Nanobody variants against the relaxase TraA

The target was the Ti-type conjugative transfer relaxase TraA from Sphingobium yanoikuyae.

Target sequence: MKGGIHRISSDRFIADWQSSDSQRQALSRSGDHNASGKVREAMAGMAKGLERDPQLESLLRNRTQELGLSSQSGQSLSQDLQRHLGRSLGRGLGL

Starting nanobody, numbered sequentially along the chain: DVQLQASGGGSVQAGGSLRLSCVASQNIPRNVAMGWYRQVPGSQRERVALILKLRTIYAGSVEGRFTISRDNAKNSIYLQMNNLKPEDSAVYYCRAFDGGDYWGQGTQVTVSS

This is the structural model for those sequences.
């Protein structure tokens, strides 16, 4: 039961991250950079929240590919995710 | 395949209120973005309000006057529009975007001075 509760929390984080990232990119593609930026800010808040949730952070470290990270650094997952948001913005399109 | 039906438009004098409704043909998960856009002839559609799982987002011109809400039991979103101005006159469209991008039919809002 312990693993089931923690898996539900990490599944929820991943689903919310993936959907928010897709929405951020769709808004950017349609030219709404203001709304896209606000979604990015909310995602950065999710990432920073992991600094106060070491249990969830630990579970997510086994699933970083689902969060869009190609490799792990020696840095915190929060920092990796926030860096990813910066790279996605540059890759996403017309900044 | 999602179909969206917008309603609730009409004519109102400046300072008045209207409530728009948008009903989806099937259940829309809470993490799917939904929102309202508007368009006047000759212009691009502009975002009025979005409701996302993480936050709501408004155009600056409507903030404090318009409120988006979501009722998942009814597969619906709403736009409460208060203190309407002639500049708010437009065709209003609802949108949902998840794996696809879905738009409803427009509903006309006309605000006379």
């Amino acid at each position: 039961m312990k693993g089931g509760i923690h898996r539900i929390s990490s599944d929820r984080f991943i689903a919310d991250w993936q959907s928010s990232d897709s929405q951020r990119q769709a808004l950017s593609r349609s030219g709404d950079h203001n709304a896209s930026g606000k979604v990015r800010e909310a995602m950065a808040g999710m990432a920073k929240g992991l600094e106060r949730d070491p249990q969830l952070e630990s579970l997510l470290r086994n699933r970083t590919q689902e969060l869009g990270l190609s490799s792990q650094s020696g840095q915190s997952l929060s920092q990796d995710l926030q860096r990813h948001l910066g790279r996605s913005l540059g890759r996403g399109l017309g900044l | 395949d999602v179909q969206l039906q917008a309603s609730g438009g009409g004519s109102v004098q400046a300072g008045g209120s209207l409530r728009l409704s948008c009903v989806a043909s099937q259940n829309i998960p809470r993490n799917v973005a939904m929102g309202w856009y508007r368009q006047v002839p000759g212009s691009q559609r502009e975002r009025v309000a979005l409701i996302l799982k993480l936050r709501t987002i408004y155009a600056g011109s409507v903030e404090g006057r318009f409120t988006i809400s979501r009722d998942n039991a009814k597969n619906s979103i709403y736009l409460q529009m208060n203190n309407l101005k002639p500049e708010d006159s437009a065709v209003y469209y609802c949108r949902a975007f998840d794996g696809g991008d879905y738009w409803g039919q427009g509903t006309q809002v006309t605000v006379s001075s």

All structures and binding outcomes here were computed, and none was measured in an experiment.

Variant 1 combined L52->R and K53->R in the binder's CDR2, and was flagged for a large predicted affinity loss. Binder L52 had only grazed target Q23 and V39, while K53 had formed a salt bridge with target D16. The variant could not be placed reliably on the target, so no new contacts explained the loss, and neither arginine could be singled out. Both were dropped.

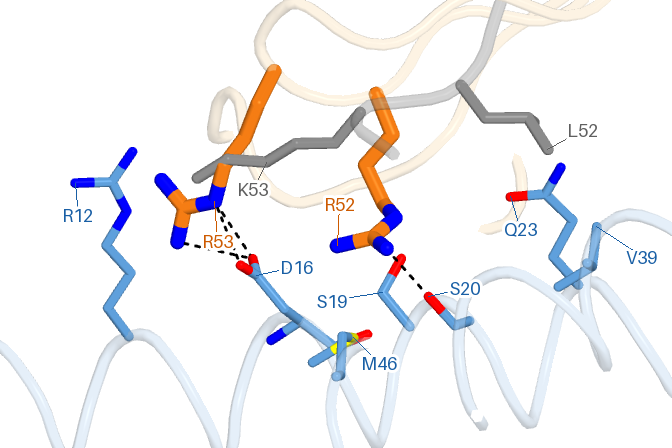
L52->R and K53->R near target D16, Q23 and V39, with old side chains gray, new ones orange and target residues blue. These views use one predicted model apiece and draw its polar contacts as dashes; a bond that most other predictions lack is treated as absent in the text.

Variant 2 applied R55->I in CDR2, and binding was predicted to strengthen. The arginine had lain against target K38, hydrogen-bonded to its backbone and paired with target E41. Isoleucine gave up those polar bonds and packed against target K38 and V39, while binder L52 and K53 gained contacts with target Q23. A compact hydrophobic side chain probably suited the valine and the lysine's hydrocarbon stem. This became the best design so far.

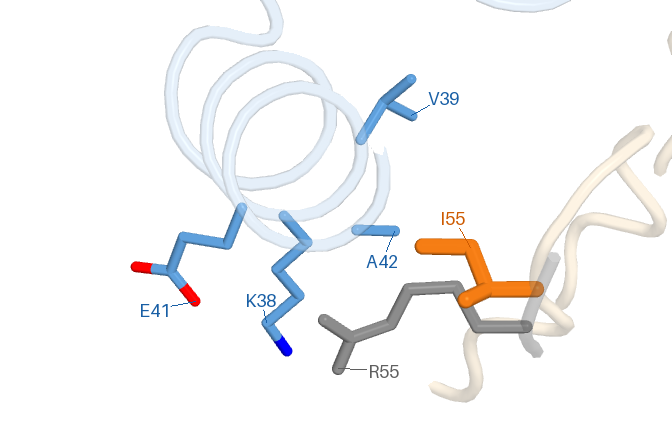
R55->I beside target K38, V39, E41 and A42.

In variant 3, F97->D in CDR3 was predicted to be strongly detrimental to binding. The phenylalanine had rested on target L27. Aspartate hydrogen-bonded to target Q23 instead, the binder shifted, and binder R47 and K53 lost hydrogen bonds to the target. A small charged group was probably a poor partner for the leucine. F97 stayed.

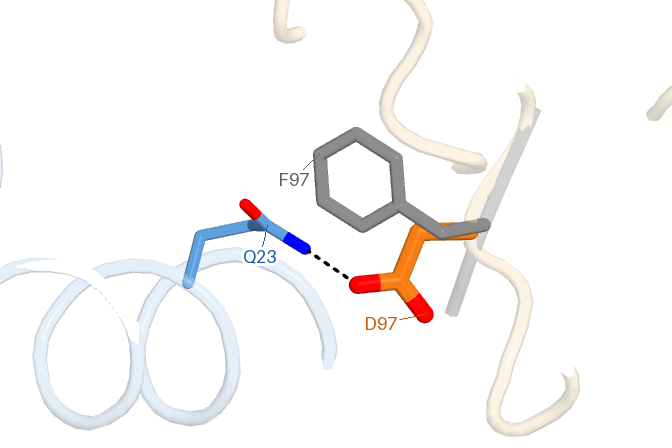
F97->D with target Q23, the old binder overlaid on the new pose.

Variant 4 paired N31->Q in CDR1 with I55->E in CDR2 and drew a flag for a large loss of predicted affinity. Binder position 31 went from light contact to a backbone hydrogen bond with target Q23. Binder E55 formed a salt bridge with target K38, replacing the isoleucine's packing on K38 and V39. As in variant 2, packing seemed worth more here than charge pairing, although the two substitutions were not separated. Neither was kept.

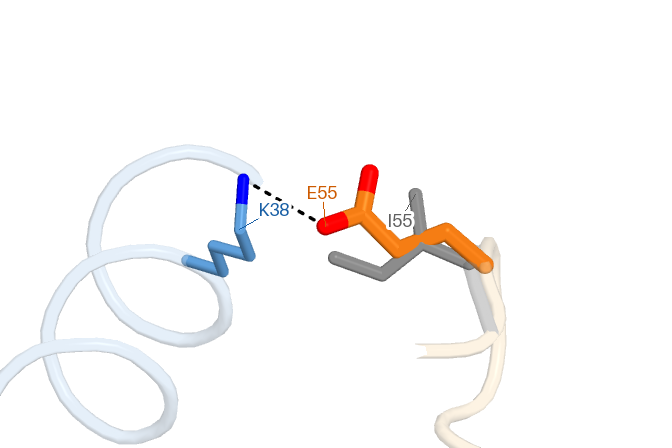
I55->E with target K38, the old binder overlaid on the new pose.

With L54->Q applied in CDR2 for variant 5, binding was expected to weaken sharply. The leucine had nestled among target S20, A42, M43 and M46, whereas glutamine found no lasting contact. Neighboring binder K53 and I55 lost contacts too. This largely nonpolar patch of helical surface apparently offered little to a polar amide. L54 was retained.

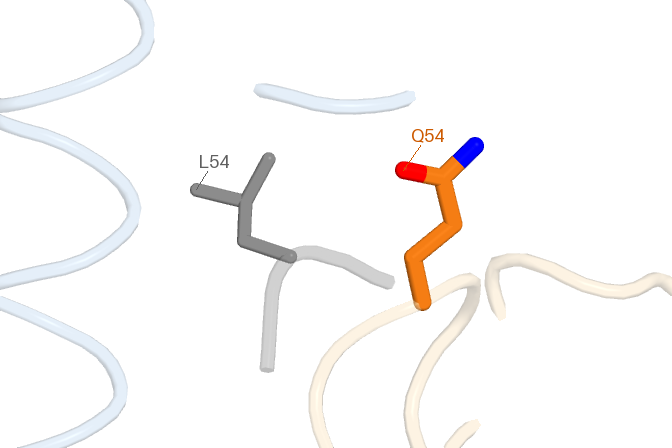
L54->Q, with the old binder overlaid on the new pose.

In variant 6, K53->V in CDR2 was computed to be beneficial for binding. Valine lost the lysine's salt bridge with target D16, but still packed against target D16 and S19, kept the backbone hydrogen bond to target Q23, and added packing on that glutamine. The close fit of a short branched side chain may have outweighed the ion pair. The best design so far now carried V53 and I55.

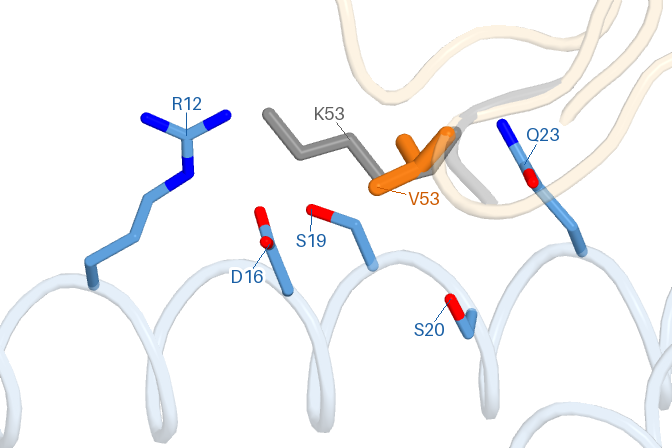
K53->V among target D16, S19, S20 and Q23.

Variant 7, R30->A in CDR1, was flagged as making little difference to predicted affinity. The arginine had formed a salt bridge with target D16 but also sat near the like charge of target R12. Alanine merely brushed target Q23. Losing an attraction and a repulsion together may have evened out. The substitution was not adopted.

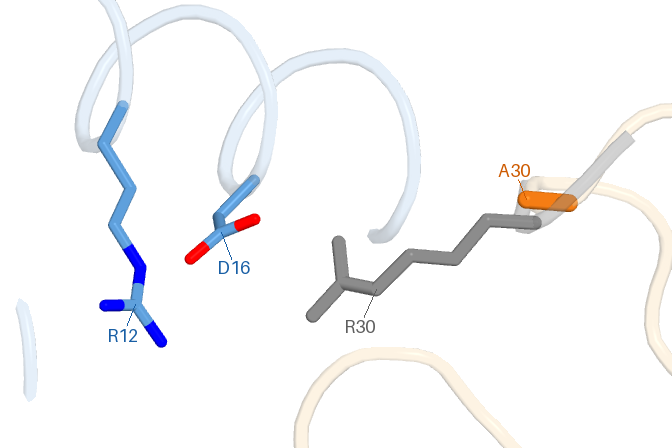
R30->A near target R12 and D16.

When variant 8 applied N31->H in CDR1 and I57->L in CDR2, modelled binding persisted about unchanged. Histidine reproduced the asparagine's packing on target S19 and its backbone hydrogen bond to target Q23. Leucine covered target A35 and K38 as isoleucine had, consistent with their similar size and chemistry. Neither was carried forward.

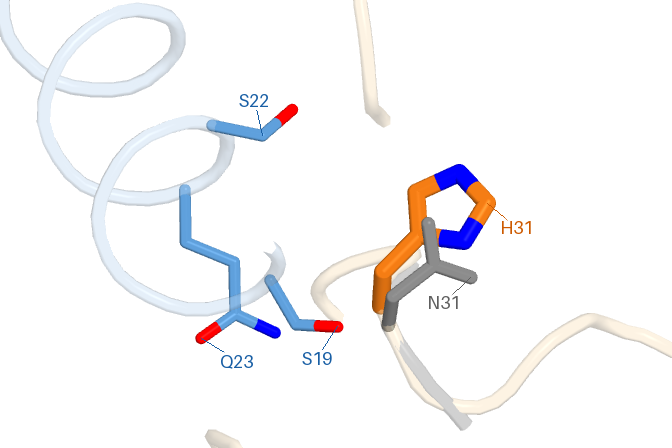
N31->H beside target S19, S22 and Q23.

In variant 9, V32->T in CDR1 was neutral for predicted binding. Both residues only skimmed target Q23, so the added hydroxyl on a similarly shaped side chain presumably had little to act on. Small contact changes elsewhere brought no net benefit, and binder V32 remained.

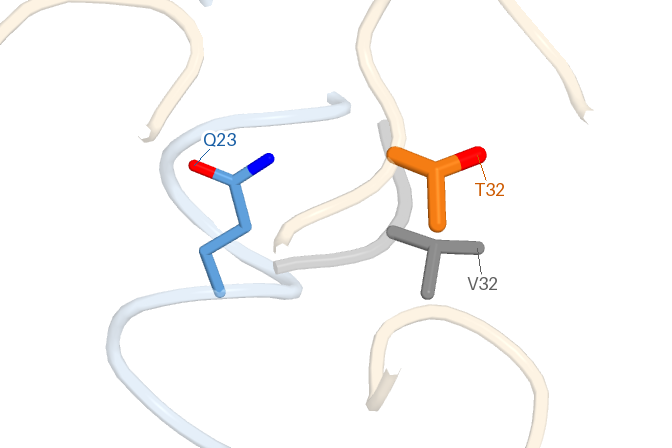
V32->T next to target Q23.

The flag on variant 10, N31->T in CDR1, was for essentially unchanged predicted affinity. Threonine, like asparagine and histidine, lay against target S19 and made a backbone hydrogen bond to target Q23. Those contacts seemed to depend little on the side chain. The best design so far kept N31.

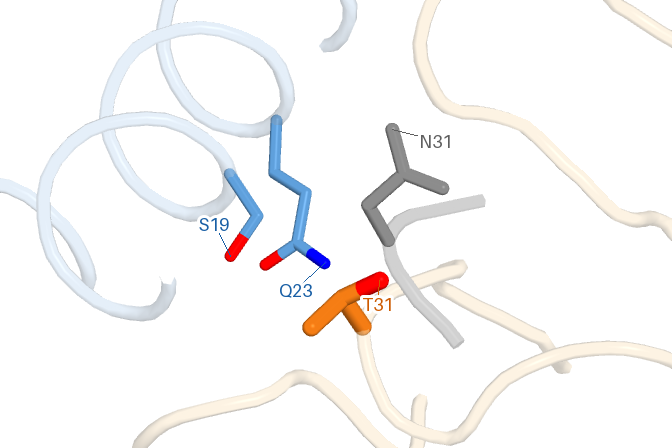
N31->T with target S19 and Q23.

Variant 11 applied L52->Q and L54->P in CDR2, and binding was predicted to weaken greatly. Binder L52 had packed against target Q23, and L54 against target S20, A42, M43 and M46. No dependable bound arrangement emerged afterward. Removing two leucines cost hydrophobic surface, and proline may also have distorted the loop, but their separate effects were unknown. Both were discarded.

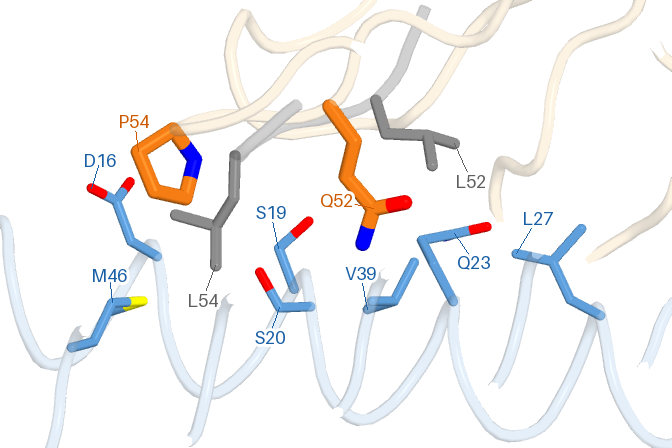
L52->Q and L54->P near target S20, Q23, V39 and M46.

In variant 12, G99->E in CDR3 was modelled as neutral for binding. Glycine had been at the edge of contact with target R29, and glutamate stayed there without forming a salt bridge. Simply placing an opposite charge nearby appeared insufficient. G99 was kept.

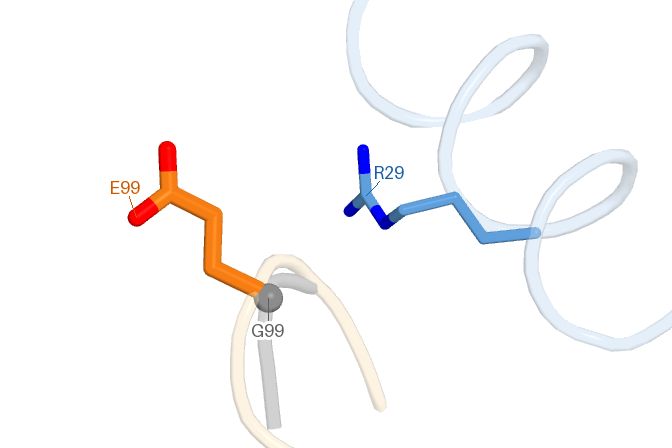
G99->E near target R29.

Variant 13 joined L54->G in CDR2 with D98->Y in CDR3 and was flagged for a steep fall in predicted affinity. Glycine left no side chain to cover target S20, A42, M43 and M46. Tyrosine lost the aspartate's backbone hydrogen bond to target R29 and found no stable replacement. Binder V53 also lost contacts with target S19 and Q23. Variant 5 made the missing leucine a likely cause, though the tyrosine could have contributed. Neither was retained.

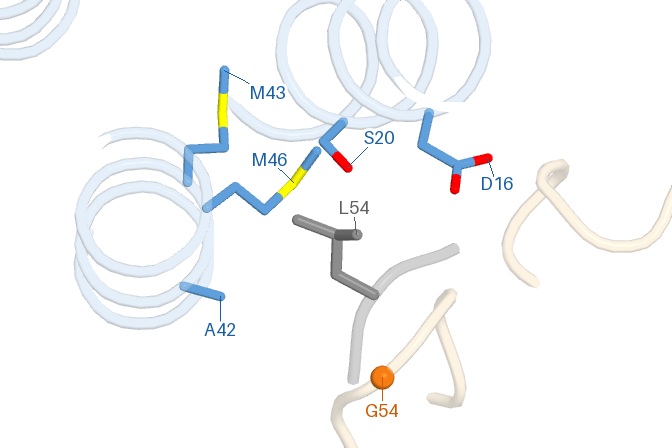
L54->G with target S20, A42, M43 and M46.

With M34->L applied in CDR1 for variant 14, binding was expected to hold about steady. Neither methionine nor leucine made lasting contact with the target, so this conservative exchange probably had little bearing on the interface. Binder M34 stayed.

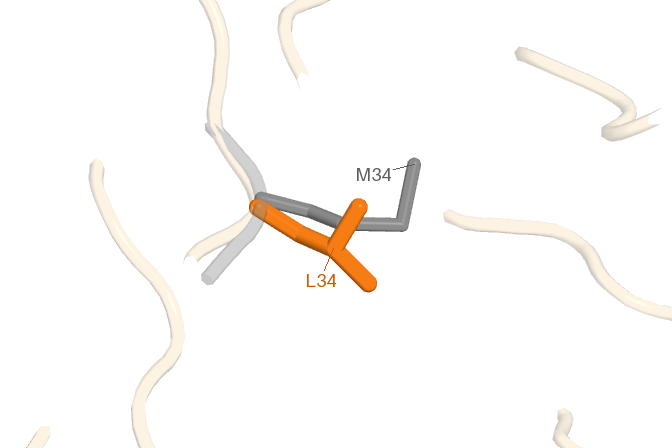
M34->L in the binder.

In variant 15, D98->G in CDR3 was neutral for computed binding. The backbone hydrogen bond to target R29 survived removal of the side chain, suggesting that the aspartate's carboxylate had added little. The best design so far was unchanged.

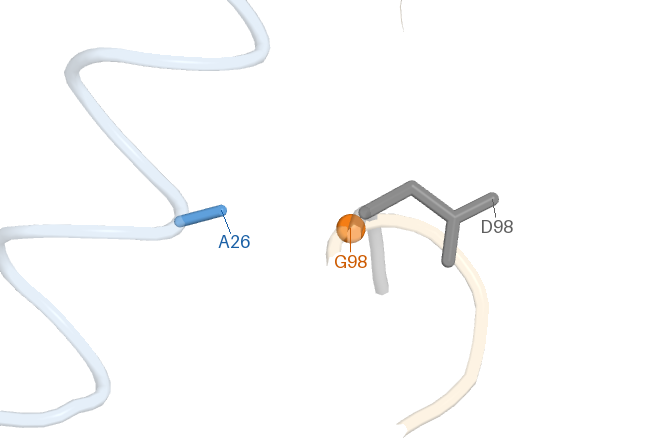
D98->G near target A26.

Variant 16 combined A33->V in CDR1 with D98->N in CDR3 and was flagged for a predicted affinity gain. Alanine had packed only against target Q23, while the larger valine also reached target L27. Where aspartate had offered a backbone hydrogen bond to target R29, asparagine hydrogen-bonded to target S22 and R29 and rested on A26. Binder N31 also engaged target S22, although binder V53 lost some packing. Added hydrophobic cover and the amide's ability to donate as well as accept hydrogen bonds were both plausible causes, and neither was isolated. Both substitutions joined V53 and I55 in the best design so far.

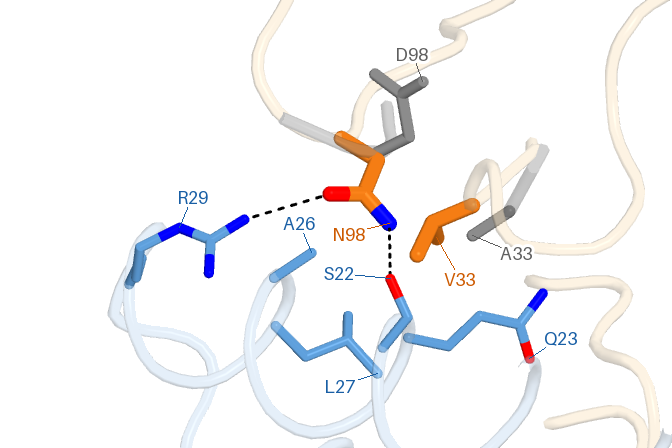
A33->V and D98->N among target S22, Q23, A26, L27 and R29.

When variant 17 applied F97->L in CDR3, predicted binding stayed much the same. Leucine covered target A26, L27 and S30 as phenylalanine had, though binder N31 and N98 lost their hydrogen bonds to target S22. Set beside the aspartate of variant 3, this suggested that the position needed hydrophobic bulk but not necessarily a ring. F97 was kept.

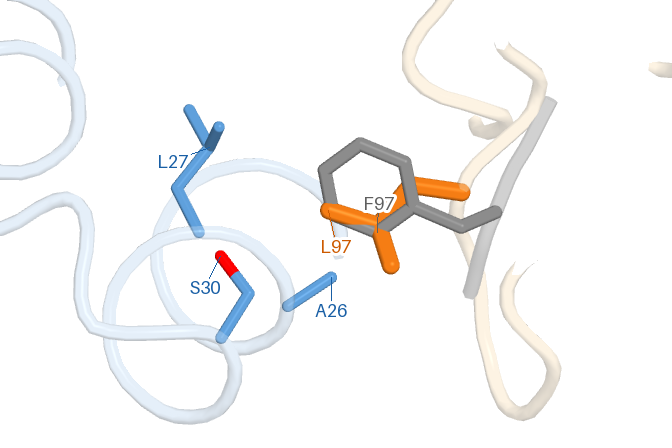
F97->L against target A26, L27 and S30.

In variant 18, L54->S with I55->V in CDR2 was predicted to be highly detrimental to binding. Serine hydrogen-bonded to target S20 but gave up the leucine's packing there and on target A42, M43 and M46. Valine held only target V39, where isoleucine had also reached K38 and A42. Shrinking both neighbors probably removed more nonpolar contact than a hydrogen bond could repay, with each one's share unresolved. Both were rejected.

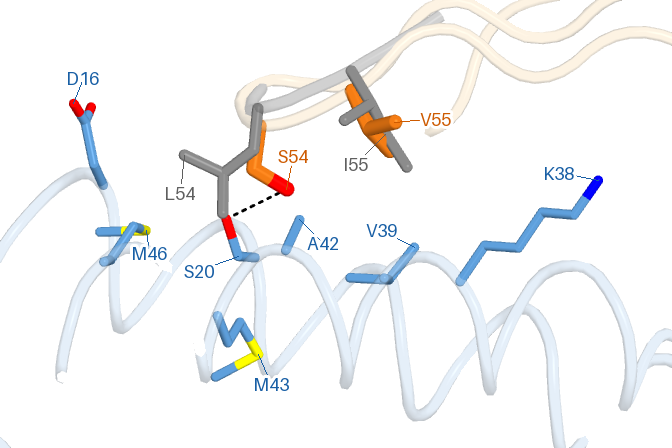
L54->S and I55->V with target S20, K38, V39, A42, M43 and M46.

Variant 19, R30->S in CDR1, was flagged as leaving predicted affinity about level. Serine traded the arginine's salt bridge with target D16 for a hydrogen bond to target S19 and kept the backbone hydrogen bond to target Q23. As with alanine, the salt bridge looked dispensable. The substitution was not taken up.

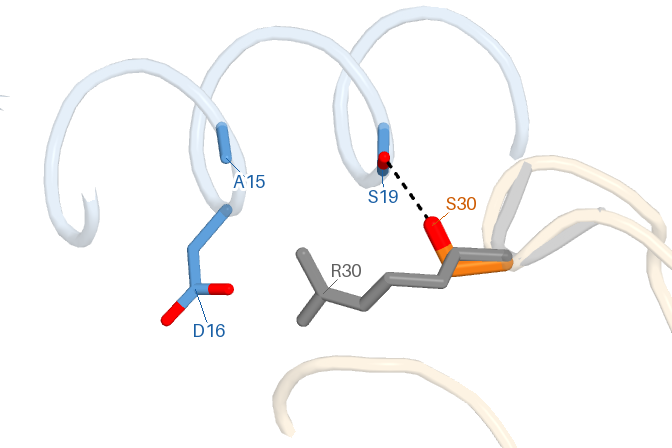
R30->S near target A15, D16 and S19.

The best design overall was variant 16, carrying A33->V, K53->V, R55->I and D98->N. It was predicted to bind far better than the starting nanobody, and its interface was modelled with confidence.

Final sequence: DVQLQASGGGSVQAGGSLRLSCVASQNIPRNVVMGWYRQVPGSQRERVALILVLITIYAGSVEGRFTISRDNAKNSIYLQMNNLKPEDSAVYYCRAFNGGDYWGQGTQVTVSS

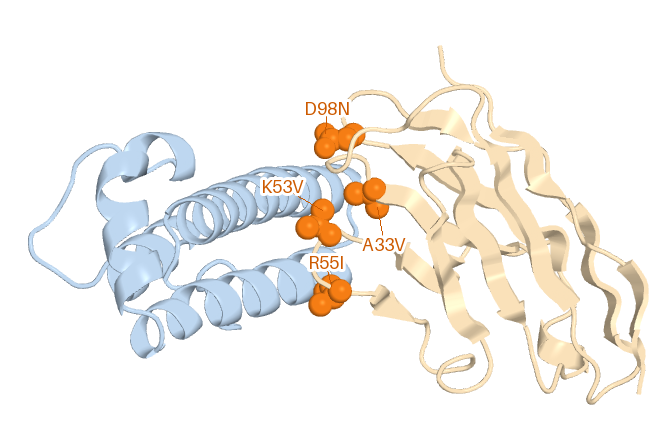
The whole final complex, with the target pale blue, the binder pale orange and side chains that differ from the start as orange spheres.

Taken together, the predictions favored a binder that laid hydrophobic side chains across the target's helices. In CDR2, that meant leucine at 54 against target S20, A42, M43 and M46, isoleucine at 55 against target K38, V39 and A42, and valine rather than lysine at 53. Binder L52 lay on target Q23, and either isoleucine or leucine at 57 covered target A35 and K38. In CDR3, phenylalanine or leucine at 97 suited the surface around target L27. Binder V33, also on that leucine, and N98, bonded to target S22 and R29, were favored as a pair. Backbone hydrogen bonds to target Q23 accompanied this packing, as did bonds from framework R47, which was never varied, to target D32 and N34.

Binder positions 30, 31, 32, 34 and 99 tolerated the single substitutions tried but gained nothing. The predictions argued against making 54 polar or small, placing aspartate at 97, or trading packing at 55 for a salt bridge. Polar replacements at 52 also warranted caution, though they were only seen alongside other substitutions.